# Editing a nanobody against YbeY

The starting design is a 123-residue nanobody that sits against helices and loops of its target, the rRNA maturation RNase YbeY from Candidatus Roizmanbacteria.

Target: MINIYGSSRYKINKKGLKKFAQSVLDRYQIGKIANVNIALVGKRKMIELASKYKDENVALPVLSFSYYQDKTTSDNTLGEVVICYPQAVILAAQREKRVDQMFNTLVEHGIQNLFTK

Starting binder: QVQLQESGGGLVQPGGSLRLSCAASGDTSNIFMMGWYRQAPGHQRELVAVKLGERNTLYTESVKGRFTISRDNARKMVYLQMNSLKPEDTAVYYCNAKANPPGSNLLDYYTYWGQGTQVTVSS

Numbering is sequential along each chain, with no antibody scheme. The binder's CDR1 and nearby framework meet target Y28, Q29, I30, I33 and F115. CDR2 reaches from target F115 to the loop around N76 and L78, while CDR3 lies against target R27, Y28, E108 and Q112.

Every structure and outcome here is computed rather than measured. Each trial edits the template, meaning the best binder so far, and is compared with it.

## Trial 1: L107S

Problem: What's the predicted binding verdict on L107S?

Solution: Indifferent, with no real change. In CDR3, leucine rests against target E108 and Q112, and its backbone hydrogen-bonds to Q112. Serine hydrogen-bonds to both, apparently an even trade. The template keeps leucine.

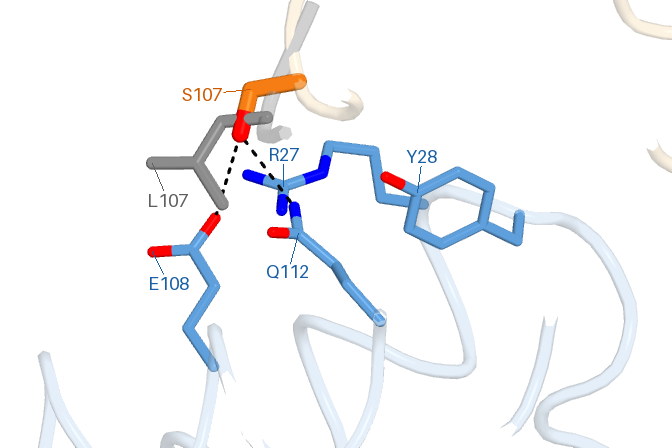
L107S near target E108 and Q112, with the old side chain gray, the new one orange and target residues blue. Each close-up shows one of several predicted models, with close polar atoms joined by dashes; only those that persist from model to model count as bonds in the text.

## Trial 2: N56I

Problem: Is the predicted effect of N56I on affinity enhancing, neutral or detrimental?

Solution: Detrimental. The CDR2 asparagine touches target L78. Isoleucine might seem a natural partner for leucine, but this variant cannot be placed reliably, leaving the loss unexplained. Asparagine stays.

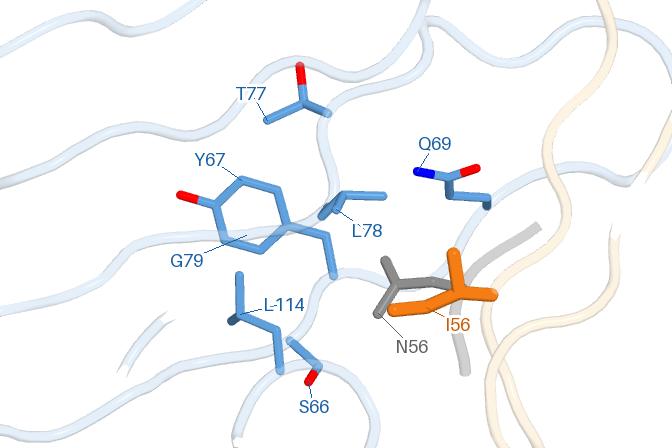
N56I near target Y67, Q69 and L78.

## Trial 3: Y109R

Problem: Should Y109R bind worse than the template?

Solution: Yes, it is predicted to bind worse, and it is dropped. The CDR3 tyrosine lies against target Y28 and hydrogen-bonds to the R27 backbone. Arginine's placement is uncertain, but losing the ring and bringing positive charge near target R27 could both hurt.

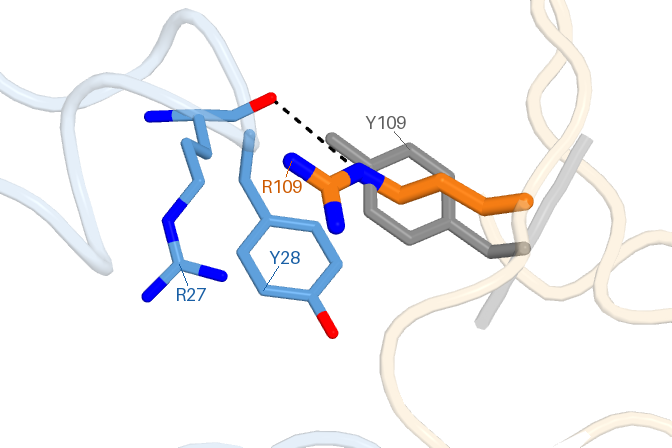
Y109R near target R27 and Y28.

## Trial 4: L58M

Problem: What does L58M do to the modelled strength of the complex?

Solution: It weakens it greatly. This CDR2 leucine nestles among target I30, I33, N76 and L78, whereas the methionine variant finds no dependable binding position. Both side chains are hydrophobic, so leucine's branched shape probably matters. It stays.

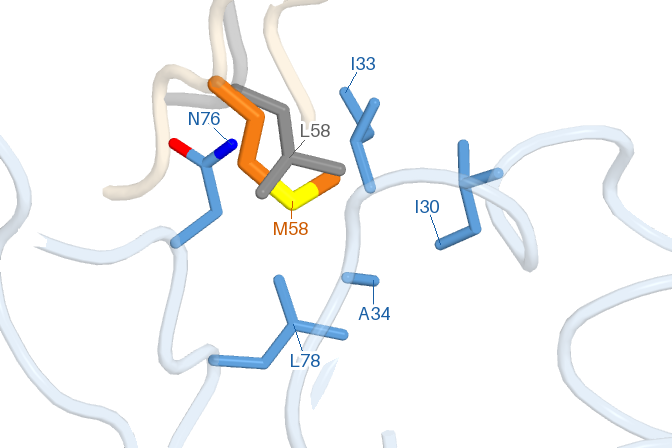
L58M near target I30, I33, N76 and L78.

## Trial 5: Y109F

Problem: How would Y109F change the binder's engagement with the target?

Solution: It strengthens predicted engagement. Removing the hydroxyl costs the hydrogen bond to the target R27 backbone, but the ring now rests against both R27 and Y28. Ring contact seems to matter more than that bond. Y109F enters the template.

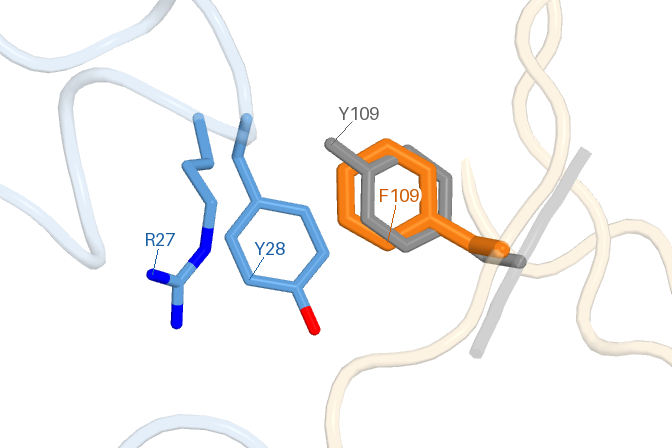
Y109F near target R27 and Y28.

## Trial 6: L52I/N56I/T111D

Problem: Is L52I/N56I/T111D likely to make the binder stickier?

Solution: Yes, it is predicted to be stickier, and all three edits are kept. In CDR2, I52 preserves leucine's contact with target F115. I56 still touches target L78 but gives up the hydrogen bonds asparagine makes in this template to the Y67 and L78 backbones. In CDR3, D111 only grazes target Q29, as threonine does. These contacts do not explain the gain. N56I alone hurt earlier, so its context seems to matter.

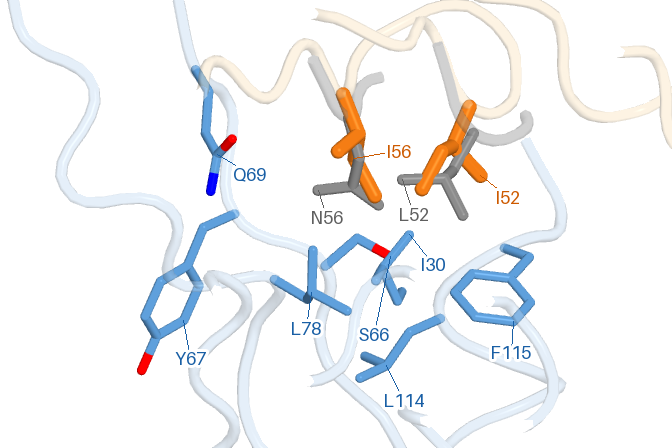
N56I and L52I near target L78 and F115.

## Trial 7: S104G

Problem: What's the computed binding verdict on S104G?

Solution: Indifferent. Neither serine nor glycine at this CDR3 position holds a lasting contact with the target. The template keeps serine.

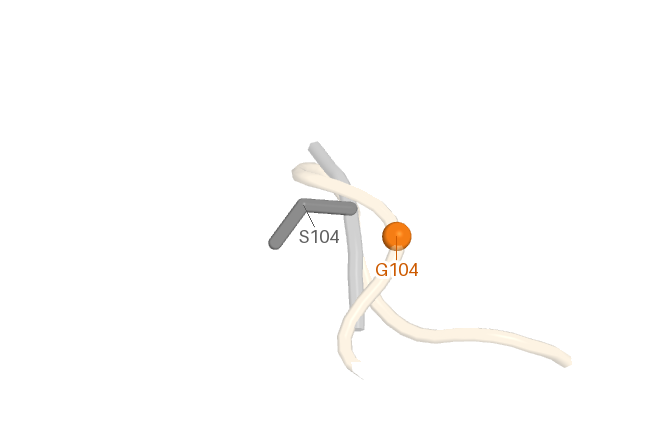
S104G, with no target residue close enough to draw.

## Trial 8: I52P/L107R

Problem: Does I52P/L107R enhance predicted affinity, reduce it or leave it alone?

Solution: It reduces it, and both edits are dropped. P52 still meets target F115, and R107 adds a salt bridge to leucine's contact with target E108. Binder M33 gains target F115, but binder Q44 and Y59 lose target K32 and K71, respectively. Proline may strain CDR2, though either edit could be responsible.

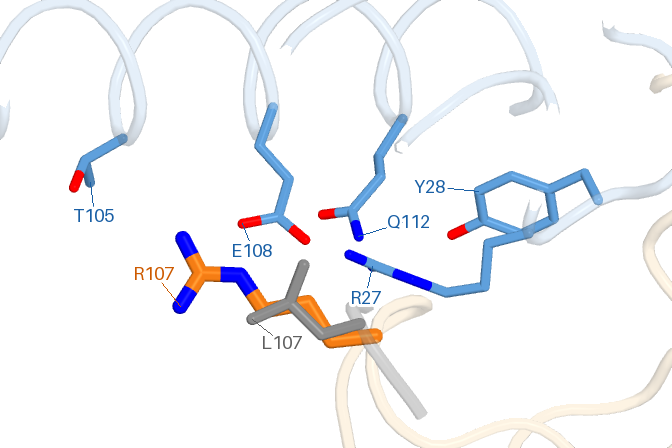
L107R near target R27, E108 and Q112.

## Trial 9: S104G/L107S

Problem: Would S104G/L107S be expected to bind worse than the template?

Solution: No, it should bind better, and both edits are kept. S107 replaces leucine's contact with target E108 by hydrogen bonds to E108 and Q112, while position 104 stays clear of the target. Binder M33 gains target F115, and binder Y59 loses target K71. Each edit was neutral alone, L107S on an earlier template. Perhaps glycine's flexibility helps the loop position the serine.

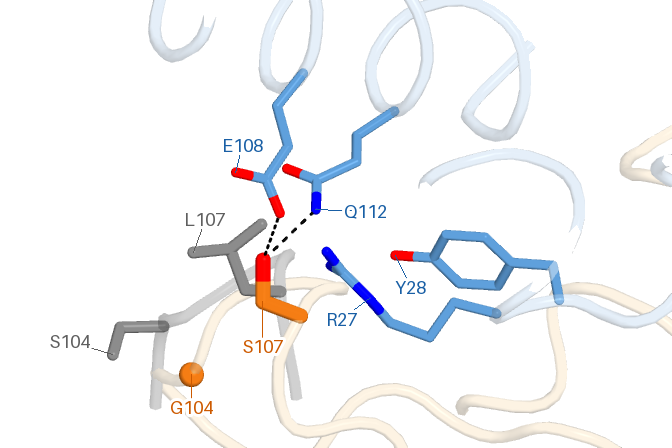
L107S and S104G, with target E108 and Q112 drawn.

## Trial 10: L58R/Y59N

Problem: What does L58R/Y59N do to the predicted strength of the complex?

Solution: It weakens it sharply and is discarded. In CDR2, L58 fills the patch around target I30, I33 and L78, and Y59's backbone hydrogen-bonds to target N76. The variant has no trustworthy placement. A charge in that greasy patch is a plausible cause, although Y59N may contribute.

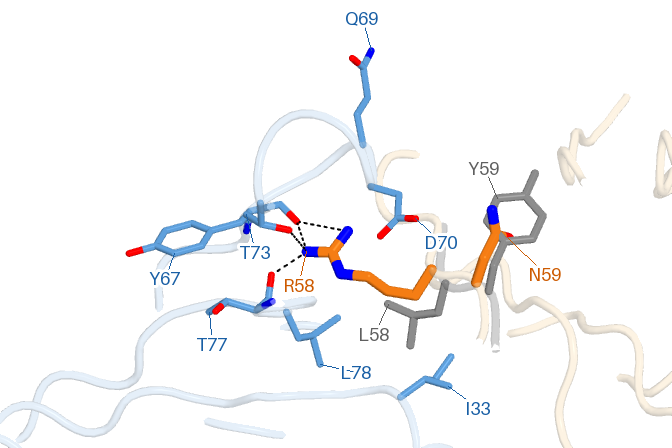
L58R and Y59N near target I33, Q69 and L78.

## Trial 11: T57L/G103P/L106P

Problem: How would T57L/G103P/L106P change modelled engagement?

Solution: It leaves engagement about the same, so the template stands. CDR2 position 57 goes from brushing target Q69 and N76 to a backbone hydrogen bond with S74. In CDR3, position 103 stays out of contact, while P106 loses leucine's backbone bond to target Y28 and its contacts with Q112 and F115.

Binder D108 gains a salt bridge to target R27 but nears the like-charged target E108. Binder M33, L58 and S107 lose target F115, I33 and E108, respectively. The gains may offset the losses.

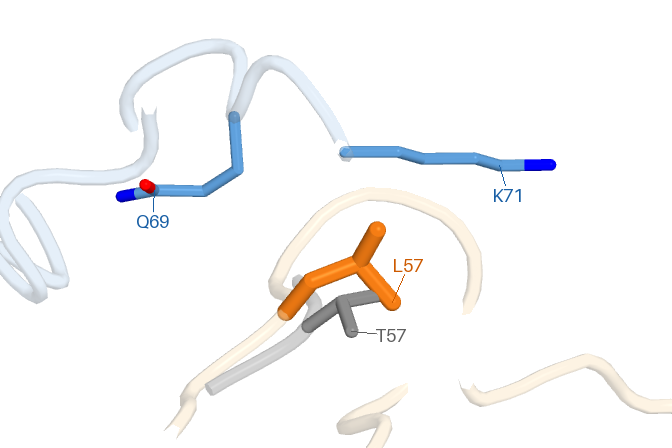
T57L near target Q69 and K71.

## Trial 12: M34V/T57L

Problem: Is M34V/T57L likely to make the binder stickier?

Solution: No, predicted binding is about unchanged, and neither edit is kept. CDR1 position 34 stays off the target, and leucine at 57 skims target Q69 and N76 just as threonine does. Binder V50 picks up target I30, while binder I56 and L58 lose target L78 and I33, respectively.

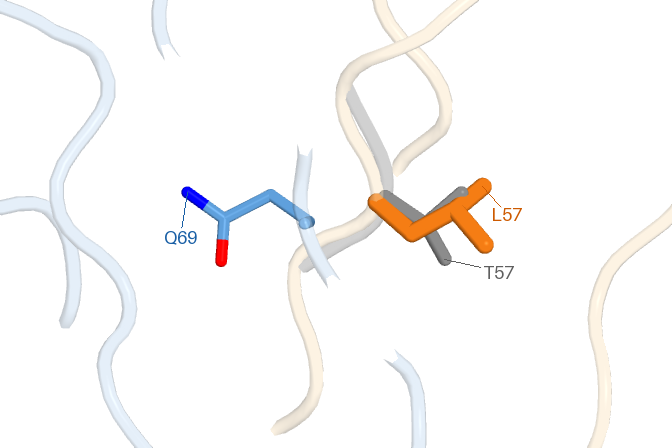
T57L near target Q69.

## Trial 13: S107R/D111F

Problem: What's the predicted binding verdict on S107R/D111F?

Solution: Strongly unfavorable, so the template stands. R107 trades serine's hydrogen bonds to target E108 and Q112 for a salt bridge with E108, and comes close to the positive target R27. F111 presses on target Q29, which aspartate only grazes, and so does binder K98. Repulsion from R27 may contribute, but neither edit is isolated.

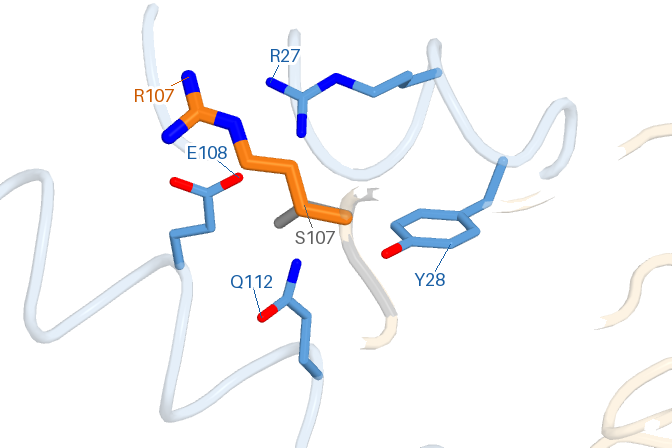
S107R near target R27, E108 and Q112.

## Trial 14: L58P/F109W

Problem: Is the computed effect of L58P/F109W on affinity enhancing, neutral or detrimental?

Solution: Heavily detrimental, and both edits are dropped. P58 retains target I33, N76 and L78 but loses I30. W109 meets target R27 and Y28 as phenylalanine does, yet binder S107 loses its hydrogen bonds. Proline may underfill the patch, and the larger ring may displace CDR3.

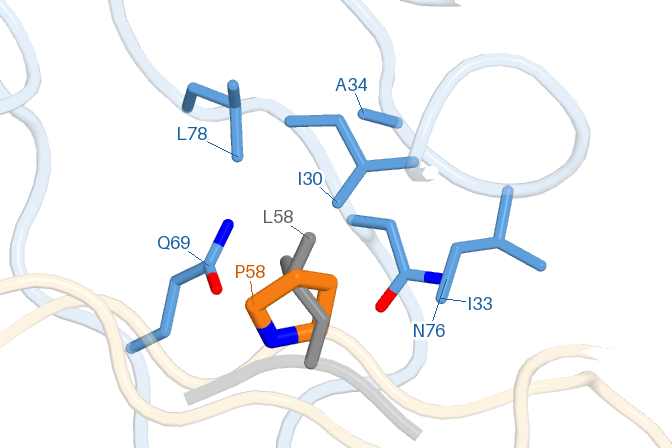
L58P near target I30, I33 and L78.

## Trial 15: I56R/N100A

Problem: Should I56R/N100A bind worse than the template?

Solution: No, it is predicted to bind better, and both edits are kept. Isoleucine touches only target L78. Arginine stretches along target Y67, Q69 and L78 and hydrogen-bonds to the Y67 and T77 backbones, a natural use of its long stem and donor-rich tip. CDR3 position 100 has no lasting contact before or after. The contacts point to arginine, though an indirect effect of N100A remains possible.

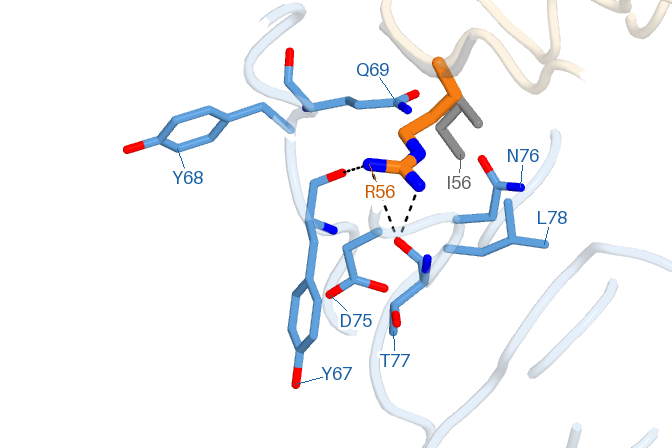
I56R near target Y67, Q69, T77 and L78.

## Trial 16: T57S/L106A/D111E

Problem: What does T57S/L106A/D111E do to the modelled strength of the complex?

Solution: It weakens it, so the template stands. S57 keeps the backbone bond threonine now makes to target Q69. A106 keeps its backbone bond to target Y28 but loses Q112 and F115, and binder S107 loses its hydrogen bonds. E111 reaches far enough to hydrogen-bond to target Q29, while binder Y37 shifts its bond from Q29's backbone to its side chain. Lost CDR3 contacts may contribute, but trial 11 tolerated similar losses.

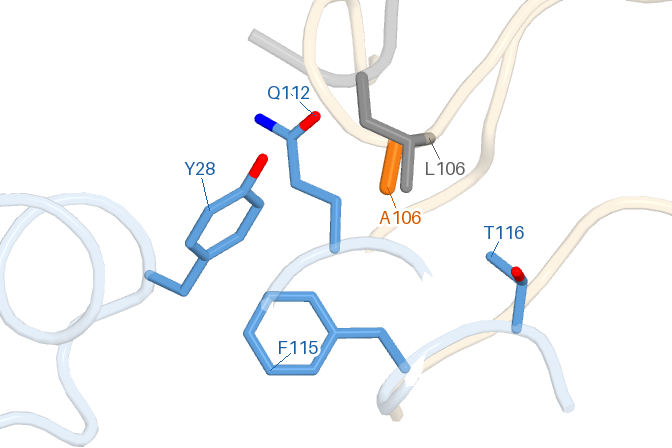
L106A near target Y28, Q112 and F115.

## Trial 17: R55N

Problem: How would R55N change predicted engagement?

Solution: It leaves engagement essentially unchanged. Either residue at this CDR2 position only brushes target Q69, so the charge seems to matter little. Arginine stays.

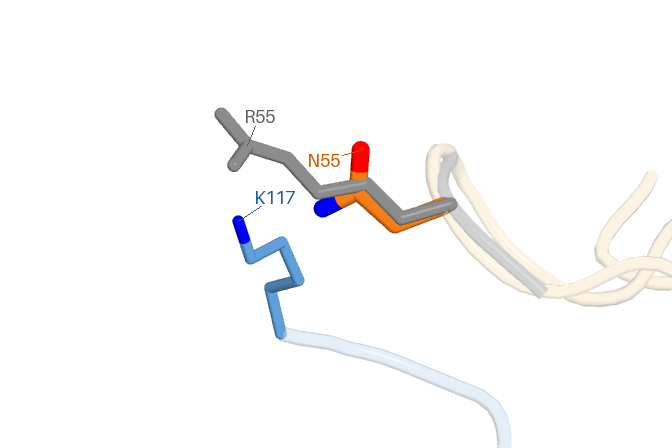
R55N near target K117.

## Trial 18: M33V/R56Y

Problem: Is M33V/R56Y likely to make the binder stickier?

Solution: No, it is predicted to be less sticky and is discarded. In CDR1, the shorter valine loses methionine's contacts with target Y28, I30 and F115. Y56 still touches target Q69 and L78, but swaps arginine's bonds to the Y67 and T77 backbones for bonds to S66 and the L78 backbone. Binder I52 takes over target I30 from L58, and binder R55 gains target S66. The gap left by methionine is a plausible cause, though both edits may matter.

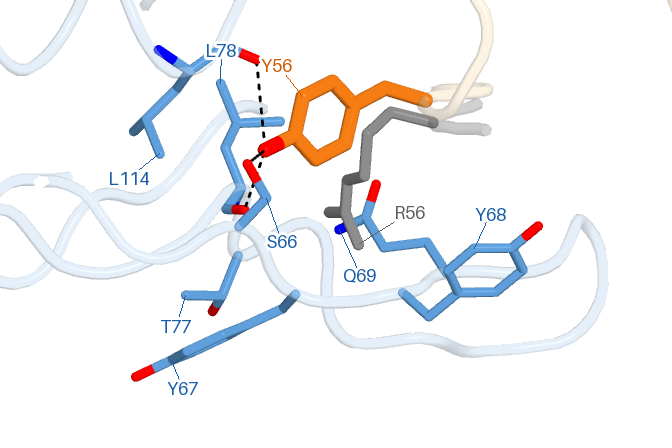
R56Y near target S66, Q69 and L78.

## Trial 19: Y59L/L106V

Problem: What's the predicted binding verdict on Y59L/L106V?

Solution: Indifferent, and the template stands. L59 keeps the bond to target N76, which uses the binder's backbone and so need not depend on tyrosine. V106 retains its bond to target Y28 and its contact with Q112 but loses F115, and binder S107's hydrogen bonds disappear. Why these losses cost so little is unclear.

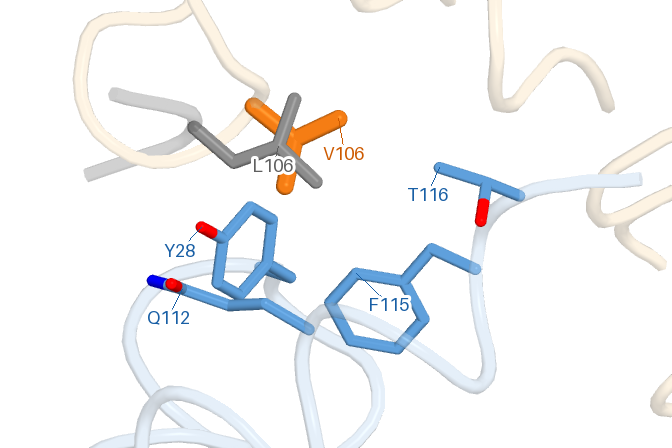
L106V near target Y28, Q112 and F115.

## What this target wants from a binder

The best design comes from trial 15 and carries L52I/N56R/N100A/S104G/L107S/Y109F/T111D. It is predicted to bind far better than the start, with a confidently modelled interface.

Final binder: QVQLQESGGGLVQPGGSLRLSCAASGDTSNIFMMGWYRQAPGHQRELVAVKIGERRTLYTESVKGRFTISRDNARKMVYLQMNSLKPEDTAVYYCNAKAAPPGGNLSDFYDYWGQGTQVTVSS

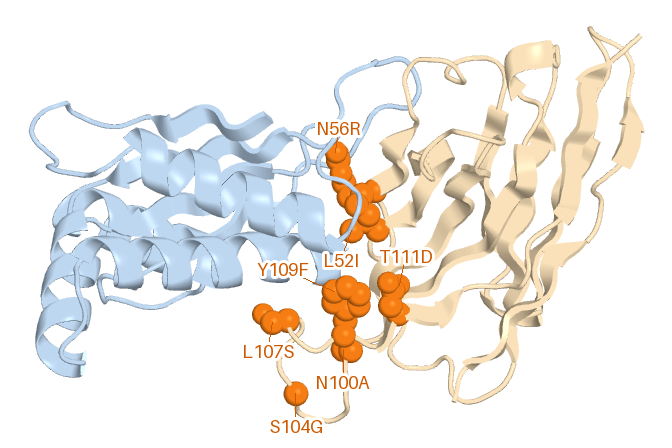
The final complex, with the target pale blue, the binder pale orange and side chains that differ from the start as orange spheres.

The predictions favor hydrophobic cover over target Y28, I30, I33, L78 and F115, supplied by binder F32, M33, L47, I52 and L58. Leucine at 58 looks especially important, since every variant replacing it fares far worse. At 109 they favor phenylalanine against target R27 and Y28.

Around this core, they favor polar side chains that can reach their partners: arginine at 56 for the target's Y67 and T77 backbones, and serine at 107, alongside glycine at 104, for target E108 and Q112. Binder Y37 and K98 hold target Q29 and go untested. Positions 55, 57, 59 and 106 appear more forgiving.

The predictions discourage replacing L58 or putting arginine at 109. Arginine at 107, proline at 52 and valine at 33 also deserve caution, though each appears only alongside another edit. Arginine at 107 forms a salt bridge in two variants that both fare worse, so an attractive new contact does not by itself predict stronger binding.